Interviewer: The target is a bacterial nucleotidyltransferase substrate binding protein like protein.

Target sequence: MPERDEANLLALLDAARRIRRYVSEVSSADEFGSNELVFDATLMNLVVVGEMVSRLTPELRTQHPEIDWQRVKDMRNLIAHDYLGIDAEEVWQICQSDVPLLEAQLEAILRQVQAHKQ

Starting minibinder: SSEELERFLEEAEHVLETVPPETEDVADMQALVVRALIARREAASFASPAQAERLREVSRRLFARYLEVLDAVDEEEARRGRGQ

Structure prediction before any mutation:
């Protein structure tokens, strides 16, 4: 695995973990949408996730078809094109399901990388 | 600190007022957005209501600008792909 792919995977994992931490400060979609700091920080980190996917090599993405790379990019594009019209309930659902799944998948990939170095 | 916050706000406002989105570096904008989010959390312990409002507004403007810069990069890449 190229060294830059590992760095970008670590950045993705960090962003996914930050999203989960911020979202844990609220307990409903309504609370999520009304807490401006949590909402803005979550959106920024979703954009980072999509941006880091773009920096991964096509080879890495092909090796890991278990991750829906297009869906991850779509999350970033949703925010980038319509920030003011974002549906807080939709983002909340992404944070409750897609983000924890992505986090687990990234952890598994990074464990494989660590095992090959030893 | 309040002094560090003031310097950041002046820097960020300067960027927002004087630098065109199409000339911005994506990484530079991302760093500014991150610094603003960190400042919003830290400032909760010391900022006046006026400082907090100014910081919140700057933070929102930086994020909107970051999204504009990303769109400009995506459009340029699409043009290059078609021009090949």
């Amino acid at each position: 695995m190229p060294e830059r792919d590992e760095a970008n995977l670590l950045a993705l994992l960090d962003a996914a973990r930050r999203i989960r931490r911020y979202v844990s400060e609220v307990s409903s979609a309504d609370e999520f949408g009304s807490n401006e700091l949590v909402f803005d920080a979550t959106l920024m980190n979703l954009v980072v996730v999509g941006e880091m996917v773009s920096r991964l090599t096509p080879e890495l993405r092909t090796q890991h078809p278990e991750i829906d790379w297009q869906r991850v990019k779509d999350m970033r594009n949703l925010i980038a094109h319509d920030y003011l019209g974002i549906d807080a309930e939709e983002v909340w659902q992404i944070c409750q399901s897609d983000v924890p799944l992505l986090e687990a998948q990234l952890e598994a990939i990074l464990r494989q990388v660590q095992a090959h170095k030893q | 600190s309040s002094e560090e916050l003031e310097r950041f706000l002046e820097e960020a406002e300067h960027v927002l007022e004087t630098v065109p989105p199409e000339t911005e570096d994506v990484a530079d904008m991302q760093a500014l957005v991150v610094r603003a989010l960190i400042a919003r959390r830290e400032a909760a312990s010391f900022a006046s209501p006026a400082q907090a409002e100014r910081l919140r507004e700057v933070s929102r403007r930086l994020f909107a600008r970051y999204l504009e810069v990303l769109d400009a990069v995506d459009e340029e890449e699409a043009r290059r792909g078609r021009g090949q």

Every structure and effect on binding here is computed, not measured.

What does R56A do in the first trial?

Designer: The design is predicted to bind worse. R56, on the binder's third helix, forms a salt bridge with target E36. Alanine, short and uncharged, makes no lasting contact, which probably explains the loss. The starting design remains the template.

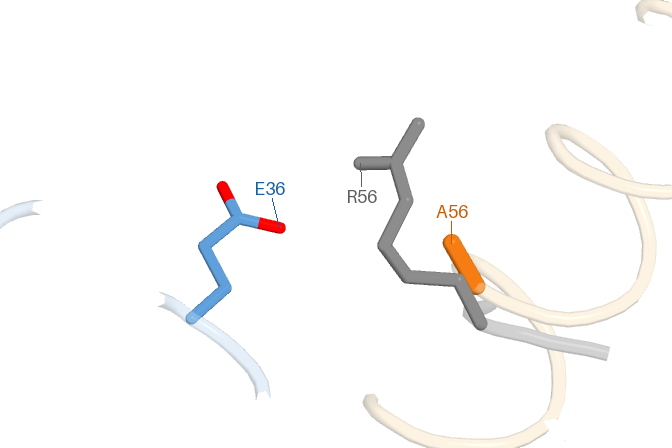
R56A beside target E36, with the old side chain gray, the new one orange and the target blue. Dashes in these pictures mark polar contacts in a single prediction; the text counts only contacts that most of the models share.

Interviewer: What about F63Y+L67W+D74W?

Designer: Predicted affinity falls sharply. On the template's third helix, F63 sits against target L43, M44, V47, I79 and Y83, binder L67 meets target A80 and Y83, and binder D74 pairs with target R76. The variant cannot be placed reliably. Larger rings may crowd this surface, but no single edit can be blamed.

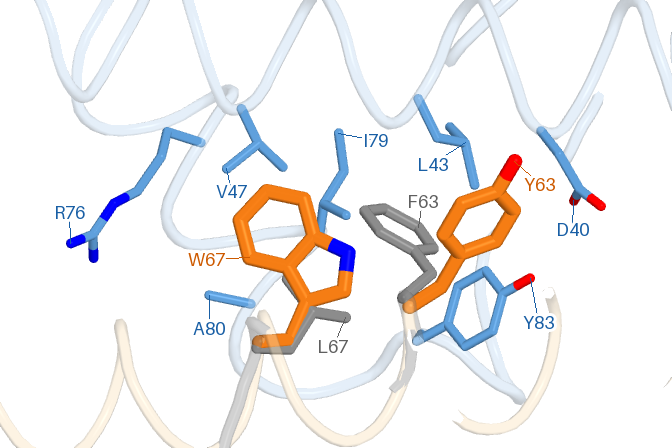
L67W+F63Y laid onto the template's pose, near target L43, V47, I79, A80 and Y83.

Interviewer: How does V26P fare?

Designer: It scores far above the template and replaces it. Neither residue at this position, early in the second helix, holds a contact with the target, though binder D71 gains a salt bridge to target R76. Proline often suits the start of a helix, so the benefit may come through the binder's own shape.

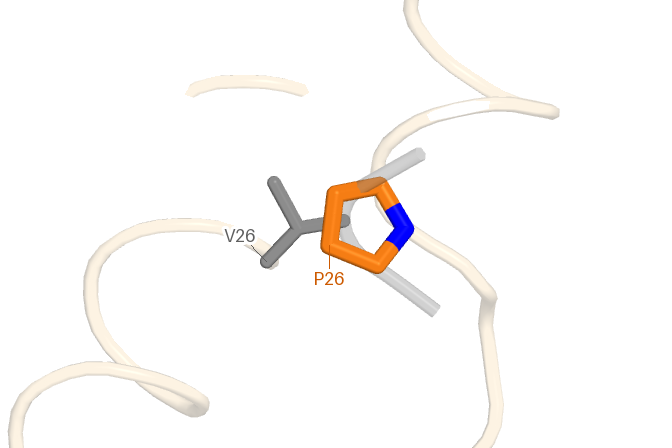
V26P, with no target residue near enough to draw.

Interviewer: And R40G+R41Q+F63I?

Designer: That design is much less likely to bind, by the model, and has no dependable placement. In the template, second-helix R40 and R41 pair with target D40 and E25 respectively, and both lie against target L37. Both charges disappear along with the binder's F63 ring, so their effects cannot be separated.

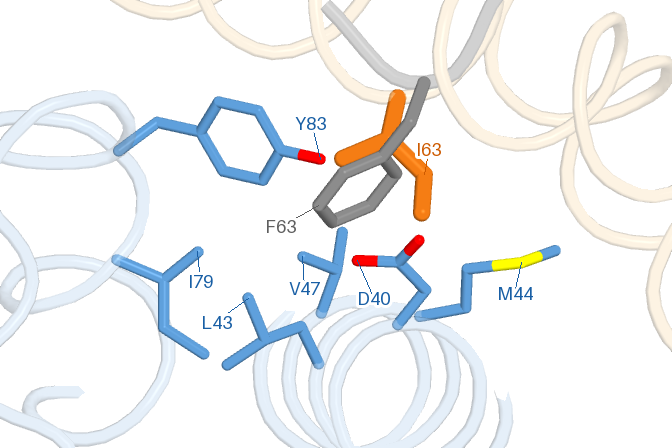
F63I among target D40, L43, M44, V47, I79 and Y83.

Interviewer: What happens with R56S+R60A?

Designer: Predicted affinity drops steeply. These third-helix arginines form salt bridges with target E36 and D40 respectively, and with small neutral replacements the bound arrangement becomes uncertain. This acidic patch seems to favor long, positive side chains.

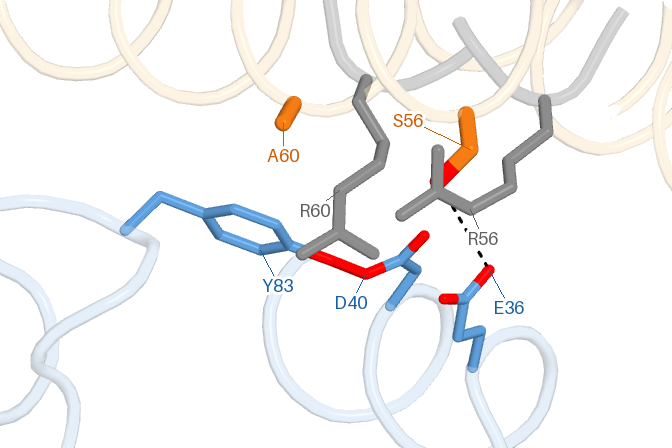
R56S+R60A with target E36, D40 and Y83.

Interviewer: What does R40Q do?

Designer: It scores far below the template, with no clear way of docking. Glutamine is polar and fairly long, but cannot reproduce arginine's salt bridge to target D40. As a lone edit, it suggests that this charge pair matters, perhaps along with arginine's packing against target L37.

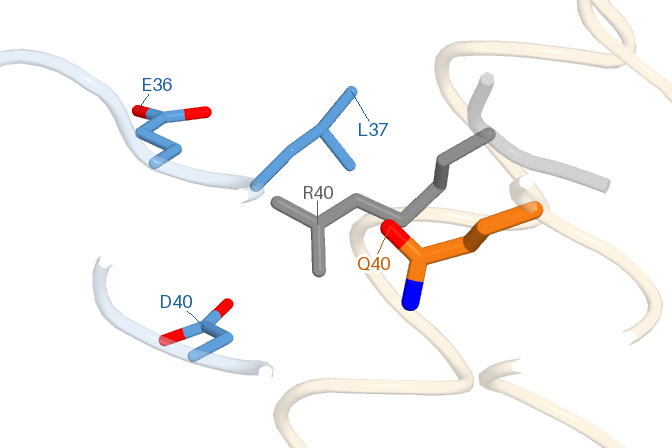
R40Q near target E36, L37 and D40.

Interviewer: And R41I, one position along?

Designer: It is predicted to bind much worse. Isoleucine gives up the salt bridge to target E25 and only grazes target L37, where arginine rests more fully. Binder Y66 gains contact with target M44, apparently too little to compensate.

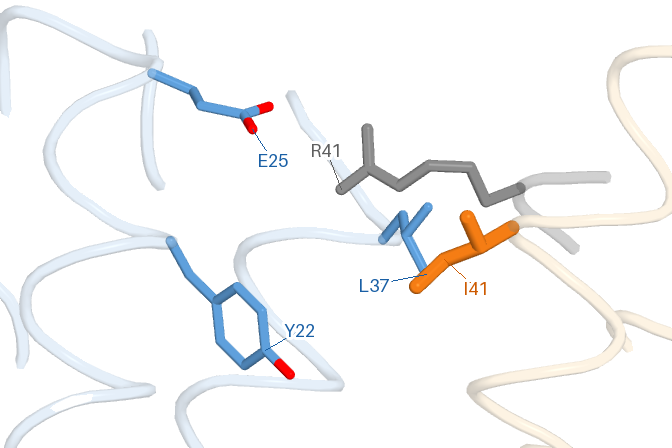
R41I with target Y22, E25 and L37.

Interviewer: How does Q30L turn out?

Designer: By the model, binding becomes far less likely. In the template, Q30 on the second helix just brushes target V48, yet the leucine variant has no reliable position on the target. So slight a contact does not explain so large a loss.

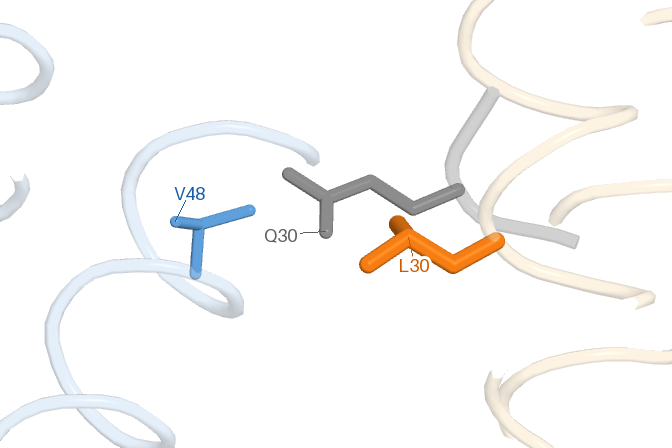
Q30L beside target V48.

Interviewer: What about L70I?

Designer: Predicted affinity falls a long way. At this third-helix position, both side chains lie against target E51 and R76, so the contacts offer no explanation. Isoleucine branches closer to the backbone and generally suits helices less well than leucine, which may contribute.

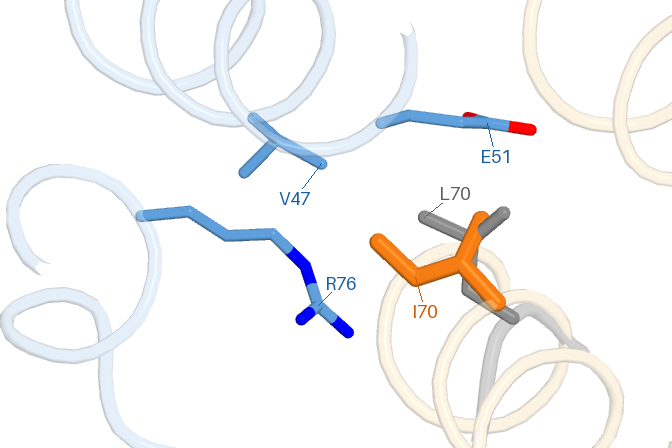
L70I near target V47, E51 and R76.

Interviewer: What comes of R41Q+R56Q?

Designer: The pair scores far below the template. Binder Q41 still meets target L37 but lacks the salt bridge to target E25, while binder Q56 makes a hydrogen bond to target E36 in place of a salt bridge. Binder R60 also loses its pairing with target D40. Neutral polar groups appear to be poor substitutes for charge here.

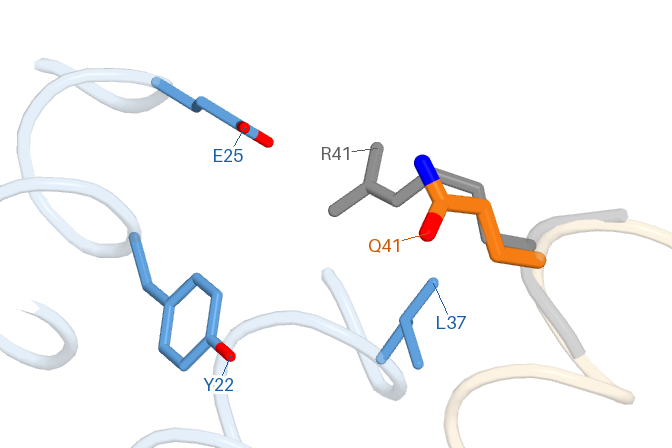
R41Q with target Y22, E25 and L37.

Interviewer: And R60H+L67I+L70D?

Designer: It is predicted to bind far worse. Binder H60 touches target Y83 and trades the salt bridge with target D40 for a hydrogen bond. Binder I67 keeps target I79 but loses V47, A80 and Y83. Binder D70 meets target V47 and pairs with target R76, yet brings negative charge close to target E51. Elsewhere, binder Y66 gains a hydrogen bond to that glutamate, and binder D74 no longer sits near it. Lost packing and new repulsion may outweigh the gains.

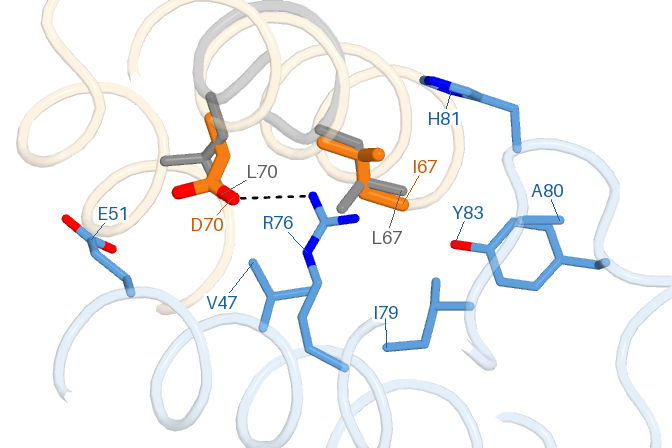
L67I+L70D among target V47, E51, R76, I79, A80 and Y83.

Interviewer: How does L70V compare with the template?

Designer: It scores much lower. Valine keeps target R76 but touches target V47 instead of E51. Binder R40 gains a salt bridge to target E36, while binder R60 loses its own to target D40. Like isoleucine, valine branches near the backbone, so leucine's shape may matter.

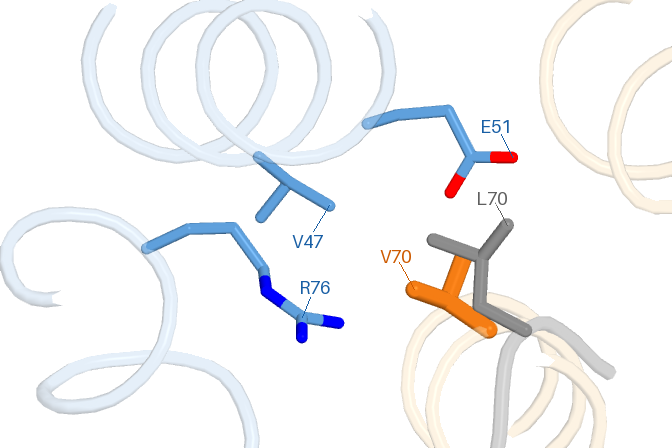
L70V beside target V47, E51 and R76.

Interviewer: What does A27D+V34S do?

Designer: Predicted affinity rises, and both second-helix edits join V26P in the template. Where alanine has no stable contact, binder D27 forms a salt bridge with target R55. Position 34 only skims target M44, before and after. The new charge pair is a plausible cause, though the trial does not isolate it.

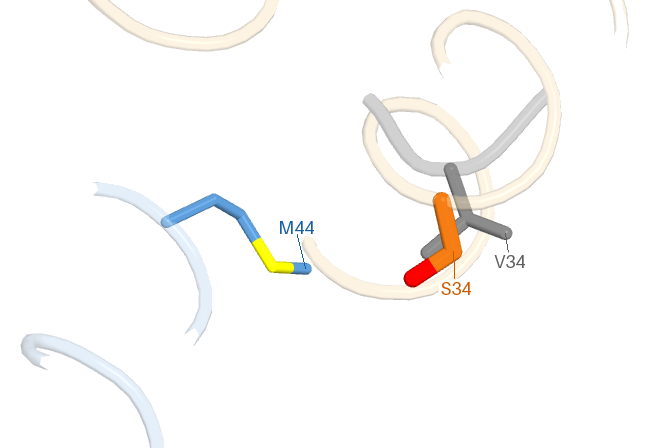
V34S near target M44.

Interviewer: And E24S?

Designer: Predicted binding is essentially unchanged. This binder loop position makes no persistent target contact with either side chain, which fits the result. The template keeps E24.

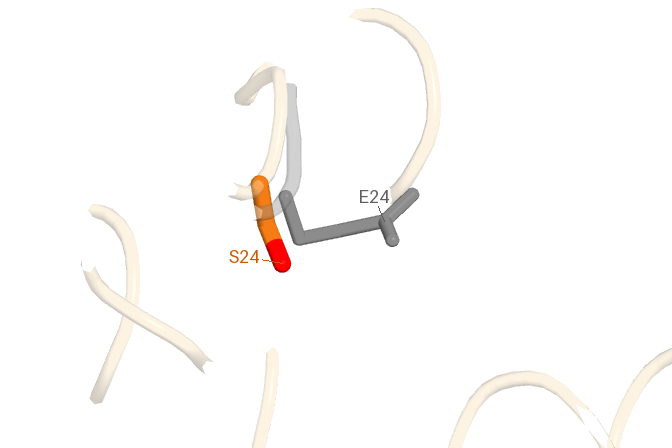
E24S, with no target residue within drawing range.

Interviewer: What about P26V+Q30E+R40F?

Designer: The design is far less likely to bind, by the model, and its placement is unresolved. It undoes the favorable proline, which itself has no lasting contact, and puts a charge where binder Q30 now rests against nonpolar target M44 and V48. It also removes the arginine that lies on target L37 and pairs with target D40. Any of these could contribute.

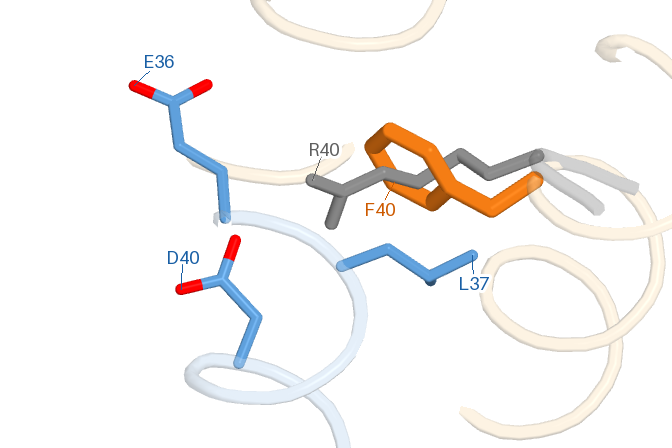
R40F laid onto the template's pose, with target E36, L37 and D40.

Interviewer: How does A44P+E57I+D71L fare?

Designer: It is predicted to bind better and becomes the template. On the third helix, D71 only just reaches target R76, whereas leucine settles against target A80 and H81. Binder positions 44 and 57 hold no contacts before or after. Elsewhere, binder R41 shifts from target L37 to Y22, binder Y66 and L67 gain target M44 and I79 respectively, and binder F63 loses target V47 and I79. The leucine's nonpolar packing may help, but the credit belongs to the set.

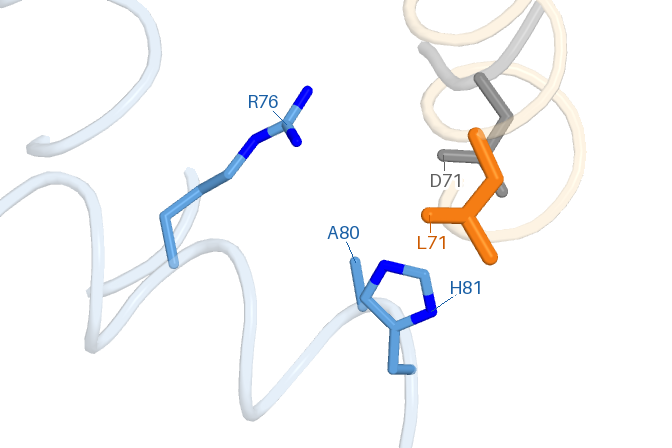
D71L with target R76, A80 and H81.

Interviewer: What happens with F63Y+L70R?

Designer: Predicted affinity falls sharply. Binder Y63 keeps target M44 and meets D40, but loses L43 and Y83. Binder R70 adds a salt bridge to the existing contact with target E51, yet lies against target R76 and near R55, both positive. Binder Q30, L37 and R60 also lose contacts with target M44, D40 and Y83 respectively. Repulsion and a displaced ring could both play a part.

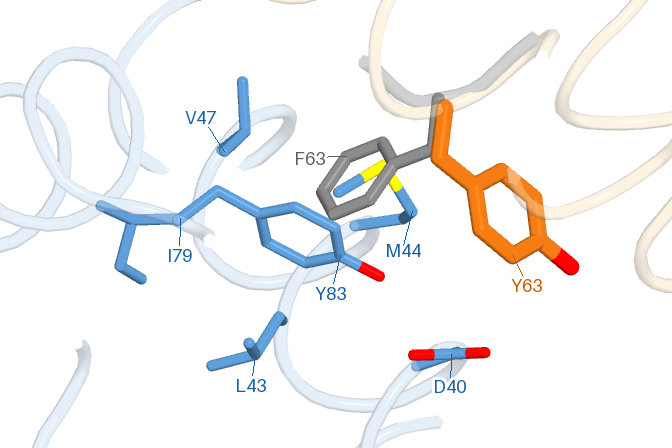
F63Y among target D40, L43, M44, V47, I79 and Y83.

Interviewer: And S34R?

Designer: It scores about level with the template, so S34 stays. Arginine makes fuller contact with target M44 than serine does, and binder R41 regains target L37. However, the new charge sits near target R18, and the effects may cancel.

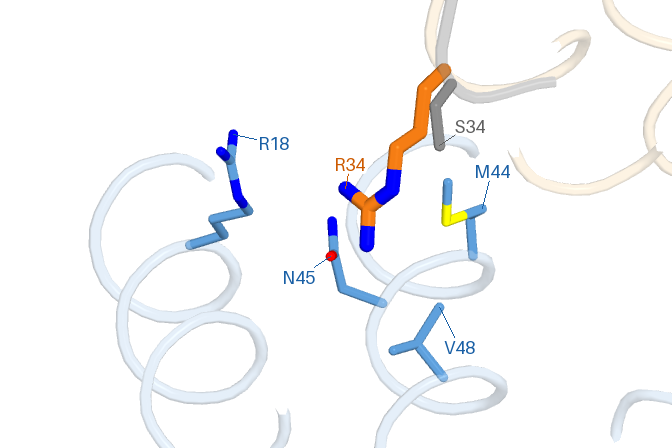
S34R near target R18, M44, N45 and V48.

Interviewer: What does F63L+Y66S+D74N do?

Designer: It is predicted to bind much worse, with no trustworthy bound arrangement. In the template, F63 covers target L43, M44 and Y83, binder Y66 covers target M44 and V47, and binder D74 pairs with target R76. Removing both rings and the charge probably weakens packing and attraction together.

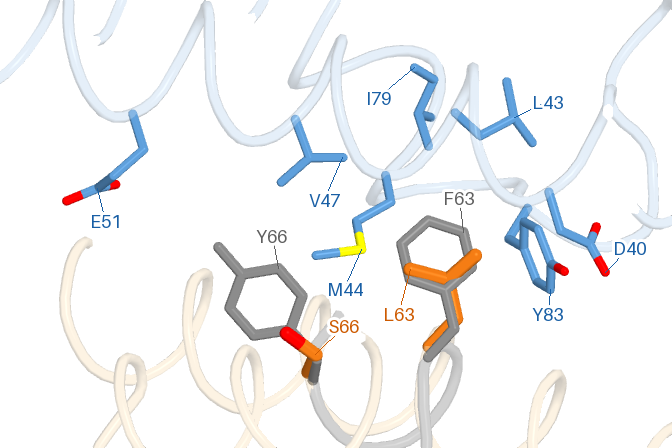
F63L+Y66S with target L43, M44, V47, E51 and Y83.

Interviewer: Which design is best overall?

Designer: The one carrying V26P+A27D+V34S+A44P+E57I+D71L. It scores far above the start, and its interface is predicted with confidence.

Its sequence: SSEELERFLEEAEHVLETVPPETEDPDDMQALVSRALIARREAPSFASPAQAERLRIVSRRLFARYLEVLLAVDEEEARRGRGQ

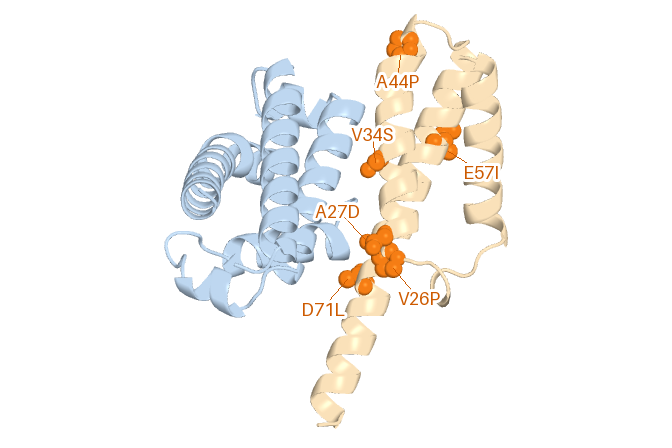
The whole final complex, with the target pale blue, the binder pale orange and side chains changed from the start as orange spheres.

Interviewer: So what does this target want from a binder?

Designer: The predictions favor a nonpolar center flanked by matched charges, presented by the second and third helices. Binder Q30, V33, L37, F63 and Y66 gather around target M44, while binder L67 and L71 extend the packing toward target A80 and its neighbors. The favored choices are phenylalanine at 63, tyrosine at 66 and leucine at 67 and 71, although that evidence comes from combined edits. Single edits support glutamine at 30, leucine at 70 and, away from the contacts, proline at 26.

On one flank, the predictions favor arginines at binder 40, 41, 56 and 60, facing target E25, E36 and D40. On the other, aspartates at binder 27 and 74 meet target R55 and R76. They argue against neutralizing those arginines, even with glutamine, and against resizing several central side chains at once. At binder 70, they disfavor branching near the backbone and, less certainly, either charge, since target E51 and R76 present opposite charges to the same position.